Designing a minibinder for a Lachnospiraceae PadR family regulator

The target is a PadR family transcriptional regulator from Lachnospiraceae, possibly just one domain of it. The binder is a helical miniprotein of 73 residues.

Target sequence: MYDRTQLNRGILEGCILKLLSEESIYGYKLIERLKEQGFEDIKAGTVYPILKRLVKQGFIITEEYPSTIGPTKKYYSLTNEGVIYLNEFLKNWESVFVIVNNILFHSRIV

Starting binder: SNNMSMYEIIEALFYSPDYGYYMRYSKVDNLIERMYDAADEGDEAEFNRLLAEFKRLVAEYAAEAAADDDDDD

Structure prediction before any mutation:
Amino acid sequence: MYDRTQLNRGILEGCILKLLSEESIYGYKLIERLKEQGFEDIKAGTVYPILKRLVKQGFIITEEYPSTIGPTKKYYSLTNEGVIYLNEFLKNWESVFVIVNNILFHSRIV
Amino acid sequence: SNNMSMYEIIEALFYSPDYGYYMRYSKVDNLIERMYDAADEGDEAEFNRLLAEFKRLVAEYAAEAAADDDDDD
């Protein structure tokens, strides 16, 4: 069985940043959103290290909102630096996608 | 391997009806992050301590939620 985790490694970070550009999300919900988008086999052990790295790099931050009726919730949000990084990812993804498909499917694309 | 076992335990918590819901809360999520750190280091003793703290905290939050919703029969 081919391990899709290897294929997804470089892509998943950009997908996470894109989802966070659309709304602030707590980690459990982010994993659910990735599964809804088609990452059916995604594991928390794959997503949480990416989130930790993105926080350390300053591309996302954690925000804690006090609640009057329950424990404090933790959300991830995109920073200004994160927006810049996401836009660079999107630009490079378009180029890489064309290059990869030309190599993998050259007889079908032509 | 012990690292796979620790990671598998965390995954089971995410899919558990008793625990998954509570990961929306900051203190619970922070314990999960620390459990991953312990698993990455192969520190089984720290992992088990954090797991026990995770279960205790979730039980505390569950008891508080039940008291609020229970209308204090």

The site takes in the target's helical residues Y28, I31, K35, A44, G45, Y48, P49 and K52, the strand residue Y76, and loops bearing Y26, I42, K43, E64 and P71 through K74. All structures and outcomes here are computed, with nothing measured at the bench. Each round edits the working design, meaning the best binder so far, and is compared with it.

1. Do R to Y at position 24 and S to L at position 26 make the association less stable? Yes, it is predicted to be less stable, and both edits are dropped. Binder R24 hydrogen bonds to target Y26, and binder S26 to target E64. The variant has no reliable placement, so its contacts are unknown, but leucine cannot make serine's side-chain hydrogen bond and may crowd the loop.

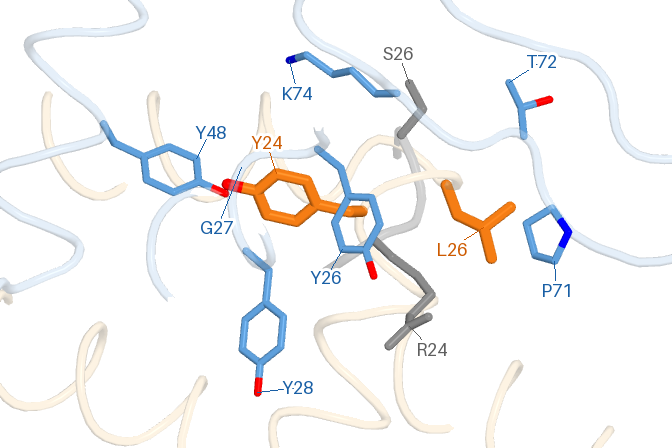
R to Y at 24 and S to L at 26, overlaid on the earlier pose near target Y26, T72 and K74, with old side chains gray, new ones orange and target residues blue. Here and below, any dashes link polar atoms that lie close in one sampled model; some don't hold up in repeat predictions, and the text doesn't count them.

2. If the binder carried R to Q at position 24 and D to E at position 29, would binding get stronger? Yes, it is predicted to strengthen, and both edits stay. R24 puts a positive charge near target K73, whereas neutral Q24 hydrogen bonds to that lysine and rests against target Y26 and Y28. In helix 3, the longer E29 trades a hydrogen bond to target Y48 and a salt bridge to K74 for a hydrogen bond to Y76. Relief of repulsion and extra reach may both help.

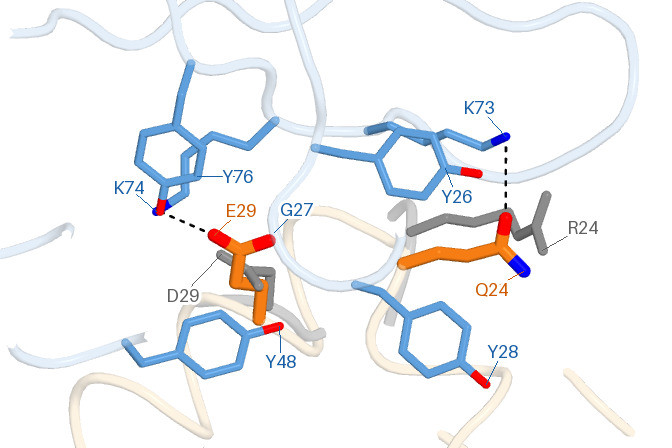
R to Q at 24 and D to E at 29, with target Y26, Y28, Y48, K73, K74 and Y76.

3. Do E to I at position 11 and Y to A at position 15 leave binding unchanged? No, predicted binding goes down, and neither is kept. From helix 1, E11 hydrogen bonds to the backbone of target A44 and G45, and Y15 to that of I42. I11 only grazes G45, and A15 finds no lasting partner. Either loss could loosen this helix.

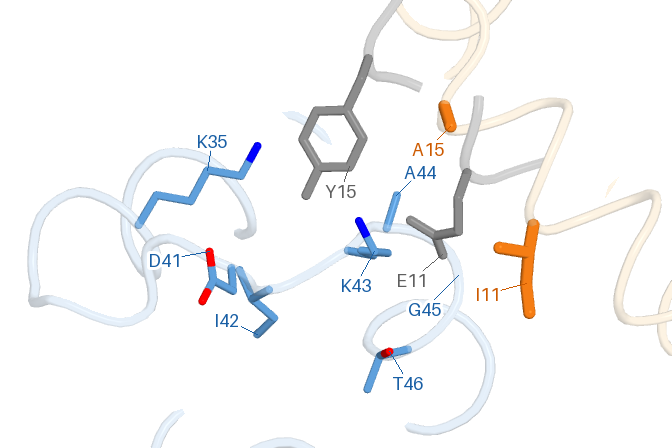
E to I at 11 and Y to A at 15, with target I42, K43, A44 and G45.

4. If we swap in Y to P at position 21, does the binder hold on any differently? Yes, it is modelled to hold on better, and the proline stays. Both residues merely brush target Y28, so the contacts do not explain the gain. Proline's rigid backbone may help set the shape of helix 2.

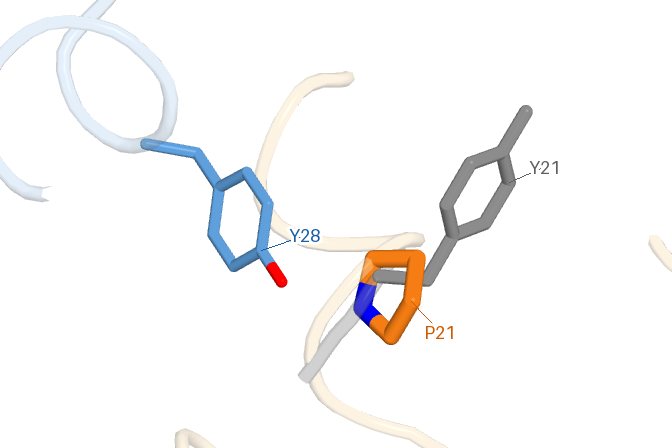
Y to P at 21, with target Y28.

5. What do F to Y at position 14, E to L at position 33 and Y to L at position 36 do to affinity? They raise predicted affinity, and all are carried forward. Y14 keeps phenylalanine's packing against target Y28, I31 and A44, adding a hydrogen bond to target E32. L33 exchanges polar links to target K74 and Y76 for contact with Y48, which binder I32 now also meets. L36 gives up a hydrogen bond to the target G45 backbone and lies against G45 and P49. Nonpolar packing may suit this patch, though the credit cannot be divided.

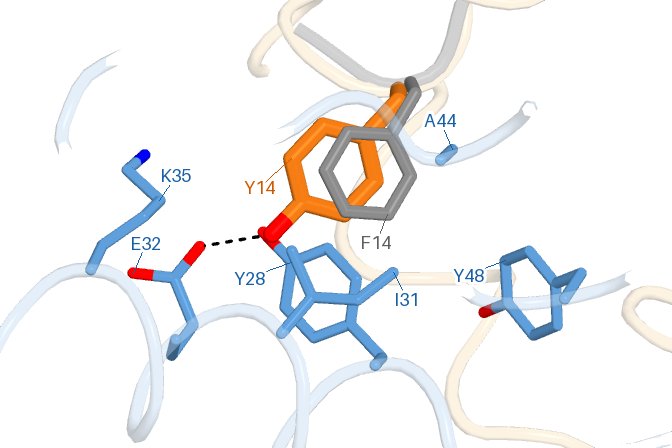
F to Y at 14, with target Y28, I31, E32 and A44.

6. Do Y to V at position 15 and E to D at position 29 make the binder stick better? No, predicted binding is much worse, and both are discarded. V15 loses the hydrogen bond to target I42 and makes no stable contact. D29 hydrogen bonds to target Y48 and Y76 and forms a salt bridge with K74, but lacks glutamate's packing on the two rings. As it remains well connected, the small residue at 15 is the likelier cause.

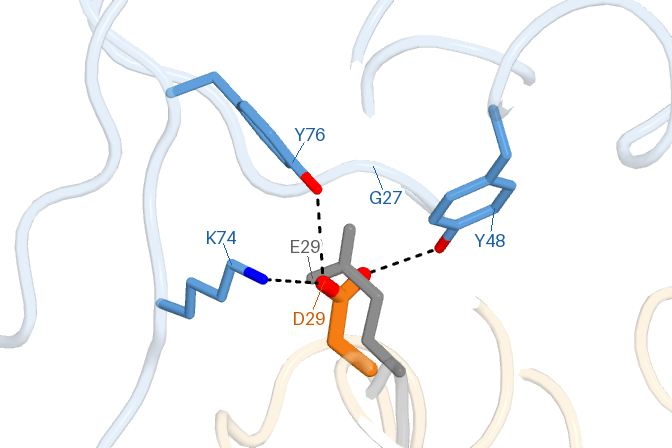
E to D at 29, with target Y48, K74 and Y76.

7. Do Y to Q at position 14 and M to I at position 23 destabilize the association? Yes, it is predicted to be far less stable, so neither stays. Q14 abandons target Y28 and I31 for hydrogen bonds to the I42 and A44 backbone, while binder E11 loses its own bonds to A44 and G45. In helix 2, I23 keeps methionine's contact with target Y48 and adds Y28. The missing ring and the disturbed E11 probably matter most.

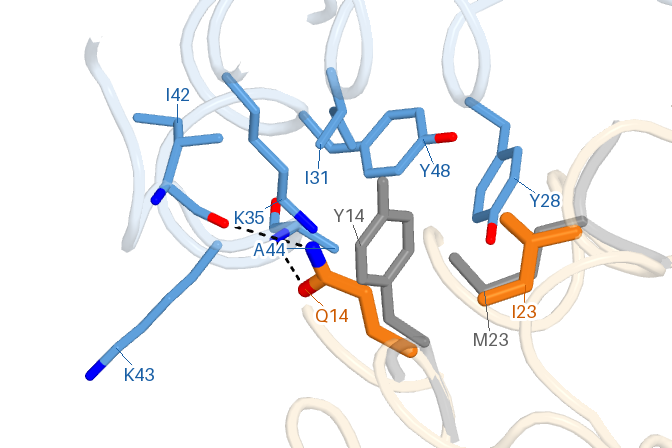
Y to Q at 14 and M to I at 23, with target Y28, I31, I42, A44 and Y48.

8. With P to Y at position 21, L to E at position 33 and L to Y at position 36, would binding strengthen? No, it is expected to weaken sharply, and these reversions are rejected. E33 regains its links to target K74 and Y76, Y36 bonds to the target A44 and G45 backbone, and Y21 skims target Y28. However, binder residues 32 and 33 no longer press against target Y48. The restored polar bonds apparently cannot make up for losing this packing, the proline or both.

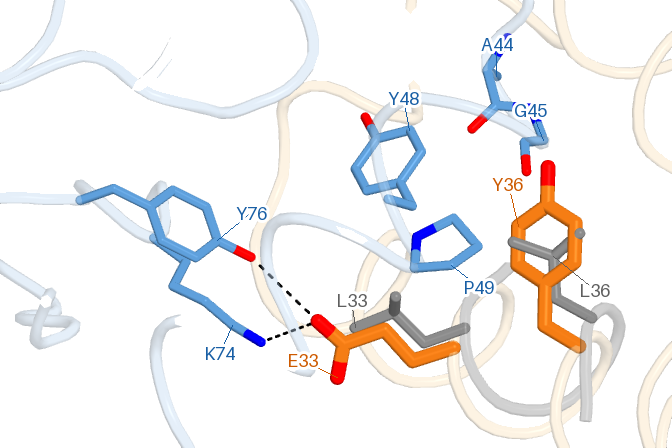
L to E at 33 and L to Y at 36, with target A44, G45, Y48, K74 and Y76.

9. Is binding unchanged by E to A at position 11, Y to W at position 15 and I to D at position 32? No, computed binding drops steeply, and all are set aside. The variant cannot be placed with confidence. The edits remove the groups that bond to the target backbone at I42, A44 and G45, and put a charge where isoleucine meets target Y48. Any of these could be responsible.

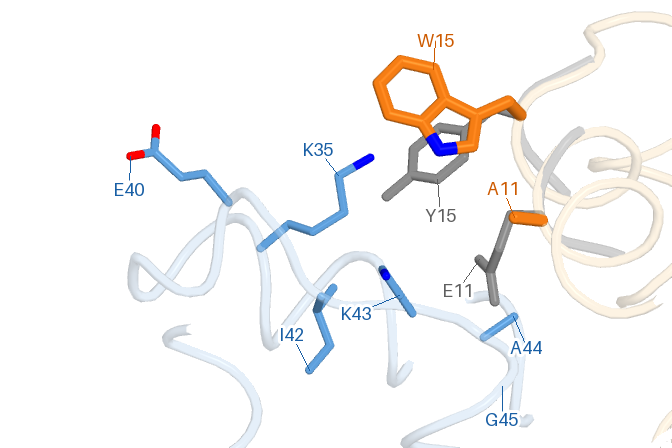
E to A at 11 and Y to W at 15, overlaid on the earlier pose near target I42, K43, A44 and G45.

10. With S to K at position 5 and Y to F at position 15, does the binder's hold change? Yes, its predicted hold improves, and both edits join the working design. Neither residue at 5 has a lasting target contact. F15 gives up the hydrogen bond to target I42 and settles against hydrophobic I31. Binder Y14 leaves target E32 to bond with Y48 and the Y28 backbone. Helix 1 seems better seated, which suggests that the hydroxyl at 15 is dispensable.

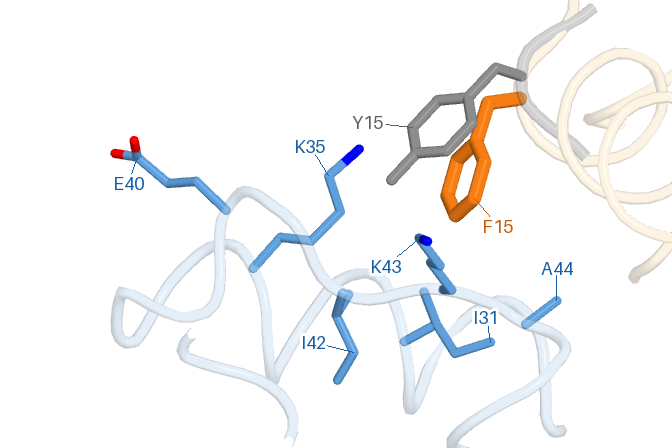
Y to F at 15, with target I31, K35 and I42.

11. How do M to F at position 23, R to E at position 34 and A to K at position 45 affect affinity? They reduce predicted affinity and are not kept. Binder positions 34 and 45 have no persistent target contact before or after. F23 adds target Y48 to methionine's contact with Y28, but binder Y14 loses its contacts with Y48 and its bond to the Y28 backbone. The two binder rings may compete for space.

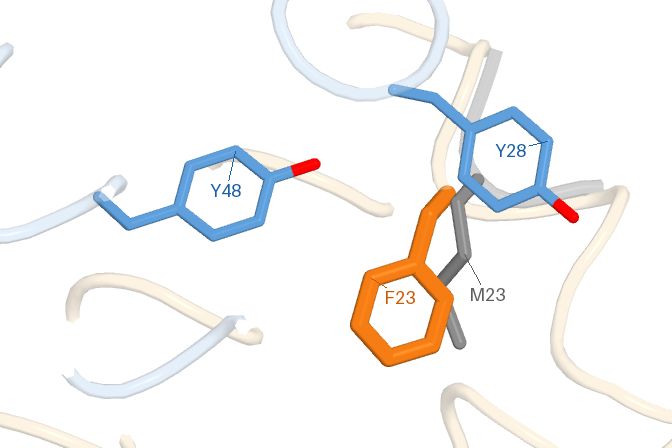
M to F at 23, with target Y28 and Y48.

12. Does I to L at position 32 help the binder stick? No, predicted binding stays roughly where it is, and isoleucine remains. I32 has no regular target contact at this stage, and L32 reaches target Y48. Binder L36, however, loses touch with target G45 and Y48, so the gain and loss may cancel.

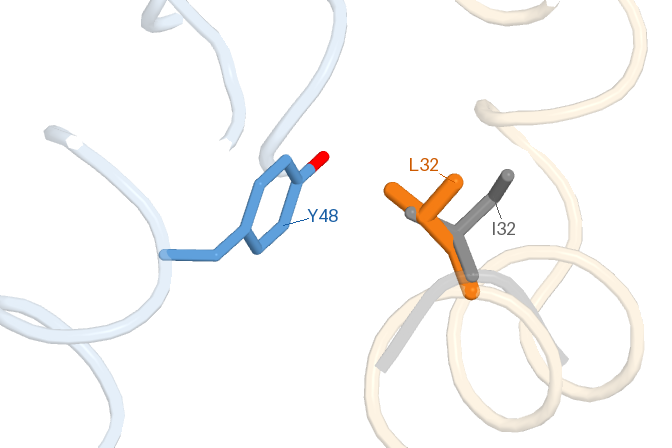
I to L at 32, with target Y48.

13. Do E to F at position 11, F to M at position 15 and L to T at position 36 make the complex less stable? Yes, much less stable in the prediction, and none is retained. No dependable binding arrangement emerges. Phenylalanine cannot replace E11's hydrogen bonds to the target backbone, methionine removes the ring beside target I31, and threonine offers less nonpolar surface to target G45 and Y48. Their separate costs are unknown.

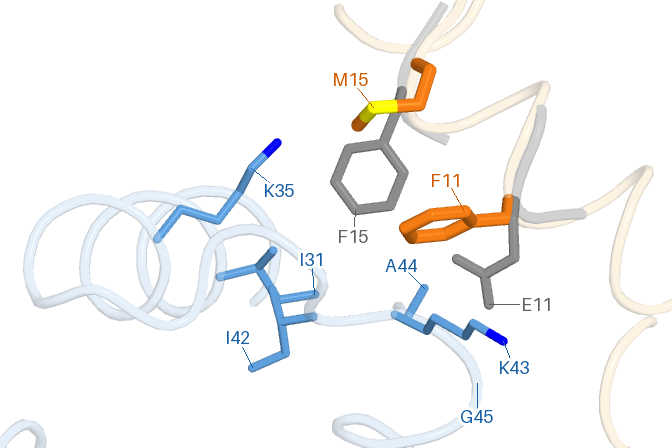
E to F at 11 and F to M at 15, overlaid on the earlier pose near target I31, A44 and G45.

14. If the binder carried only M to F at position 23, would binding get stronger? No, it is predicted to weaken, and methionine stays. As in round 11, F23 lies against target Y28 and Y48, and binder Y14 loses its hydrogen bonds to both. This edit alone is enough to cause a decline here, probably by displacing Y14.

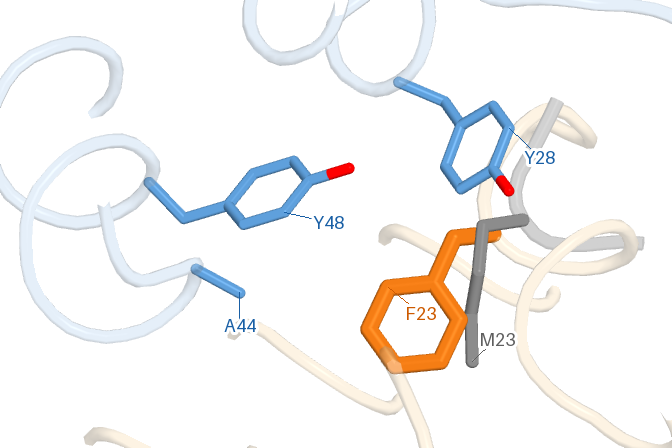
M to F at 23, with target Y28, A44 and Y48.

15. Do D to A at position 69 and D to E at position 70 leave binding unchanged? Yes, predicted binding is about the same, and the edits are not adopted. Both sit in helix 4, near the binder's acidic end, with no sustained target contact in either version.

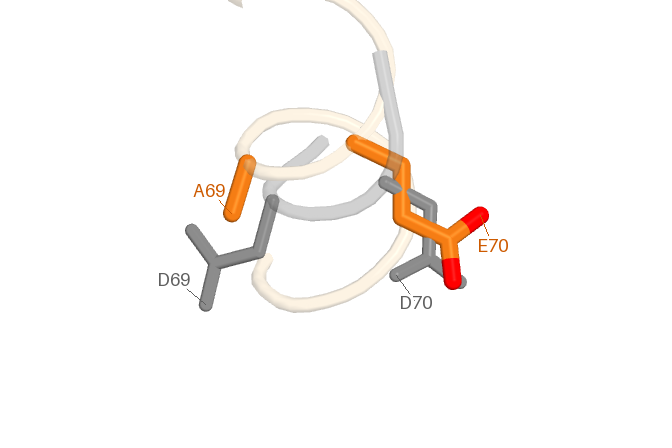
D to A at 69 and D to E at 70, with no target residue near enough to draw.

16. If we swap in E to W at position 11, P to I at position 21 and E to F at position 29, does the hold differ? Yes, the predicted hold is far weaker, and all three are dropped. The variant's position is too uncertain to read contacts from. By now E29 hydrogen bonds to target Y48 and Y76 and pairs with K74, which phenylalanine cannot do. E11's acidic group and the proline also go, so several causes are plausible.

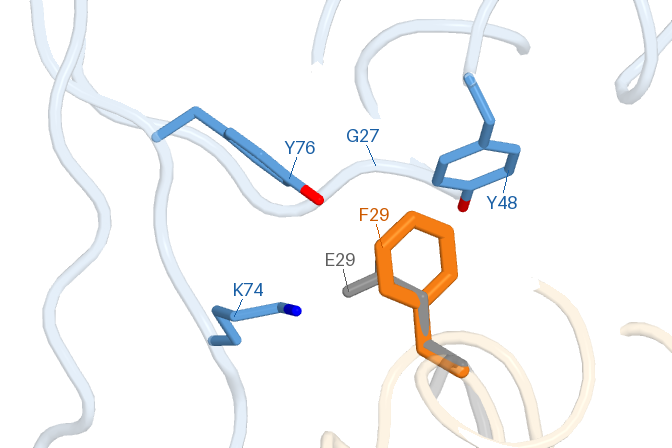
E to F at 29, overlaid on the earlier pose near target Y48, K74 and Y76.

17. What do M to F at position 23, I to L at position 32 and L to Y at position 33 do to affinity? Predicted affinity rises, and all three are kept. Y33 preserves leucine's contact with target Y48, adds K52 and hydrogen bonds to Y76. L32 also reaches Y48. F23 now only brushes target Y28, and binder Y14 keeps its bond to target Y48, though not to the Y28 backbone. Since neither F23 nor L32 helps alone, Y33 is the likeliest contributor, but it is never tested separately.

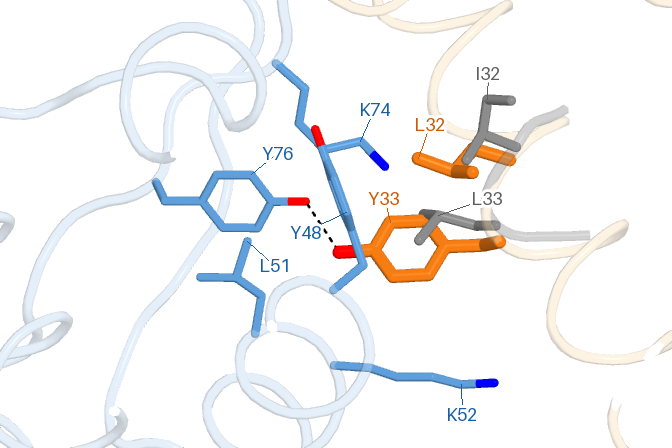
L to Y at 33 and I to L at 32, with target Y48, K52 and Y76.

18. Do F to Q at position 15 and L to D at position 32 improve the binder's grip? No, predicted binding is far worse, and both are rejected. Q15 loses target I31, and D32 scarcely reaches target Y48. Binder Y14's bond to Y48 and E29's salt bridge to target K74 also disappear. Polar side chains seem poorly suited to one or both of these nonpolar contacts.

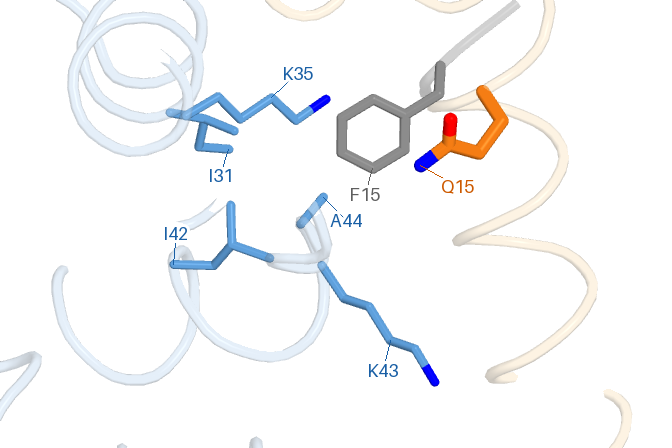
F to Q at 15, with target I31, K35 and A44.

The best design overall comes from round 17 and is predicted to bind far better than the start, with a confidently modelled interface. It carries the edits of rounds 2, 4, 5, 10 and 17.

Final binder: SNNMKMYEIIEALYFSPDYGPYFQYSKVENLLYRMLDAADEGDEAEFNRLLAEFKRLVAEYAAEAAADDDDDD

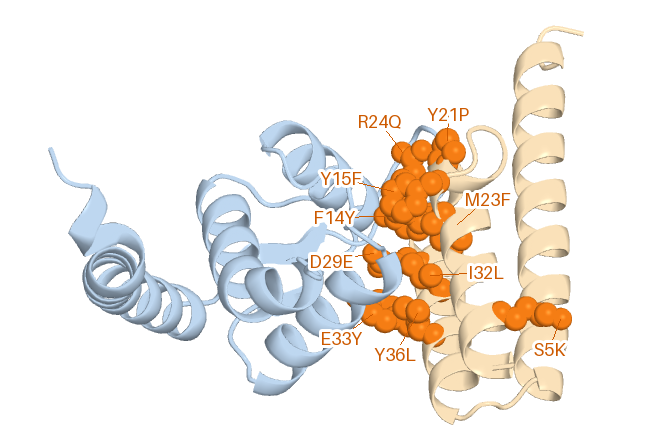
The whole final complex, with the target pale blue, the binder pale orange and side chains that differ from the start as orange spheres.

What does this target want from a binder? Most edits come in groups, so much of the answer is inferred. In helix 1, the predictions favor glutamate at 11 to bond with the target A44 and G45 backbone, tyrosine at 14 among target Y28, I31, A44 and Y48, and phenylalanine at 15 against target I31. They favor proline at 21 for reasons the contacts leave open.

Along the target's loops, they favor neutral glutamine at 24 beside K73 and a small polar serine at 26 for E64. Around target Y48, they favor glutamate at 29 reaching K74 and Y76, a nonpolar side chain at 32, and tyrosine at 33 to combine packing with a hydrogen bond. The unedited binder residues Y25 and Y61 rest on target P71, while N30 and D37 engage target K74 and K52.

The predictions argue against hydrophobic replacements at 11, removing the ring at 14 or 15, aspartate at 32, and bulk at 23 when it displaces Y14. Extra hydrogen bonds or salt bridges are not expected to pay off if they cost the packing around the target's tyrosines.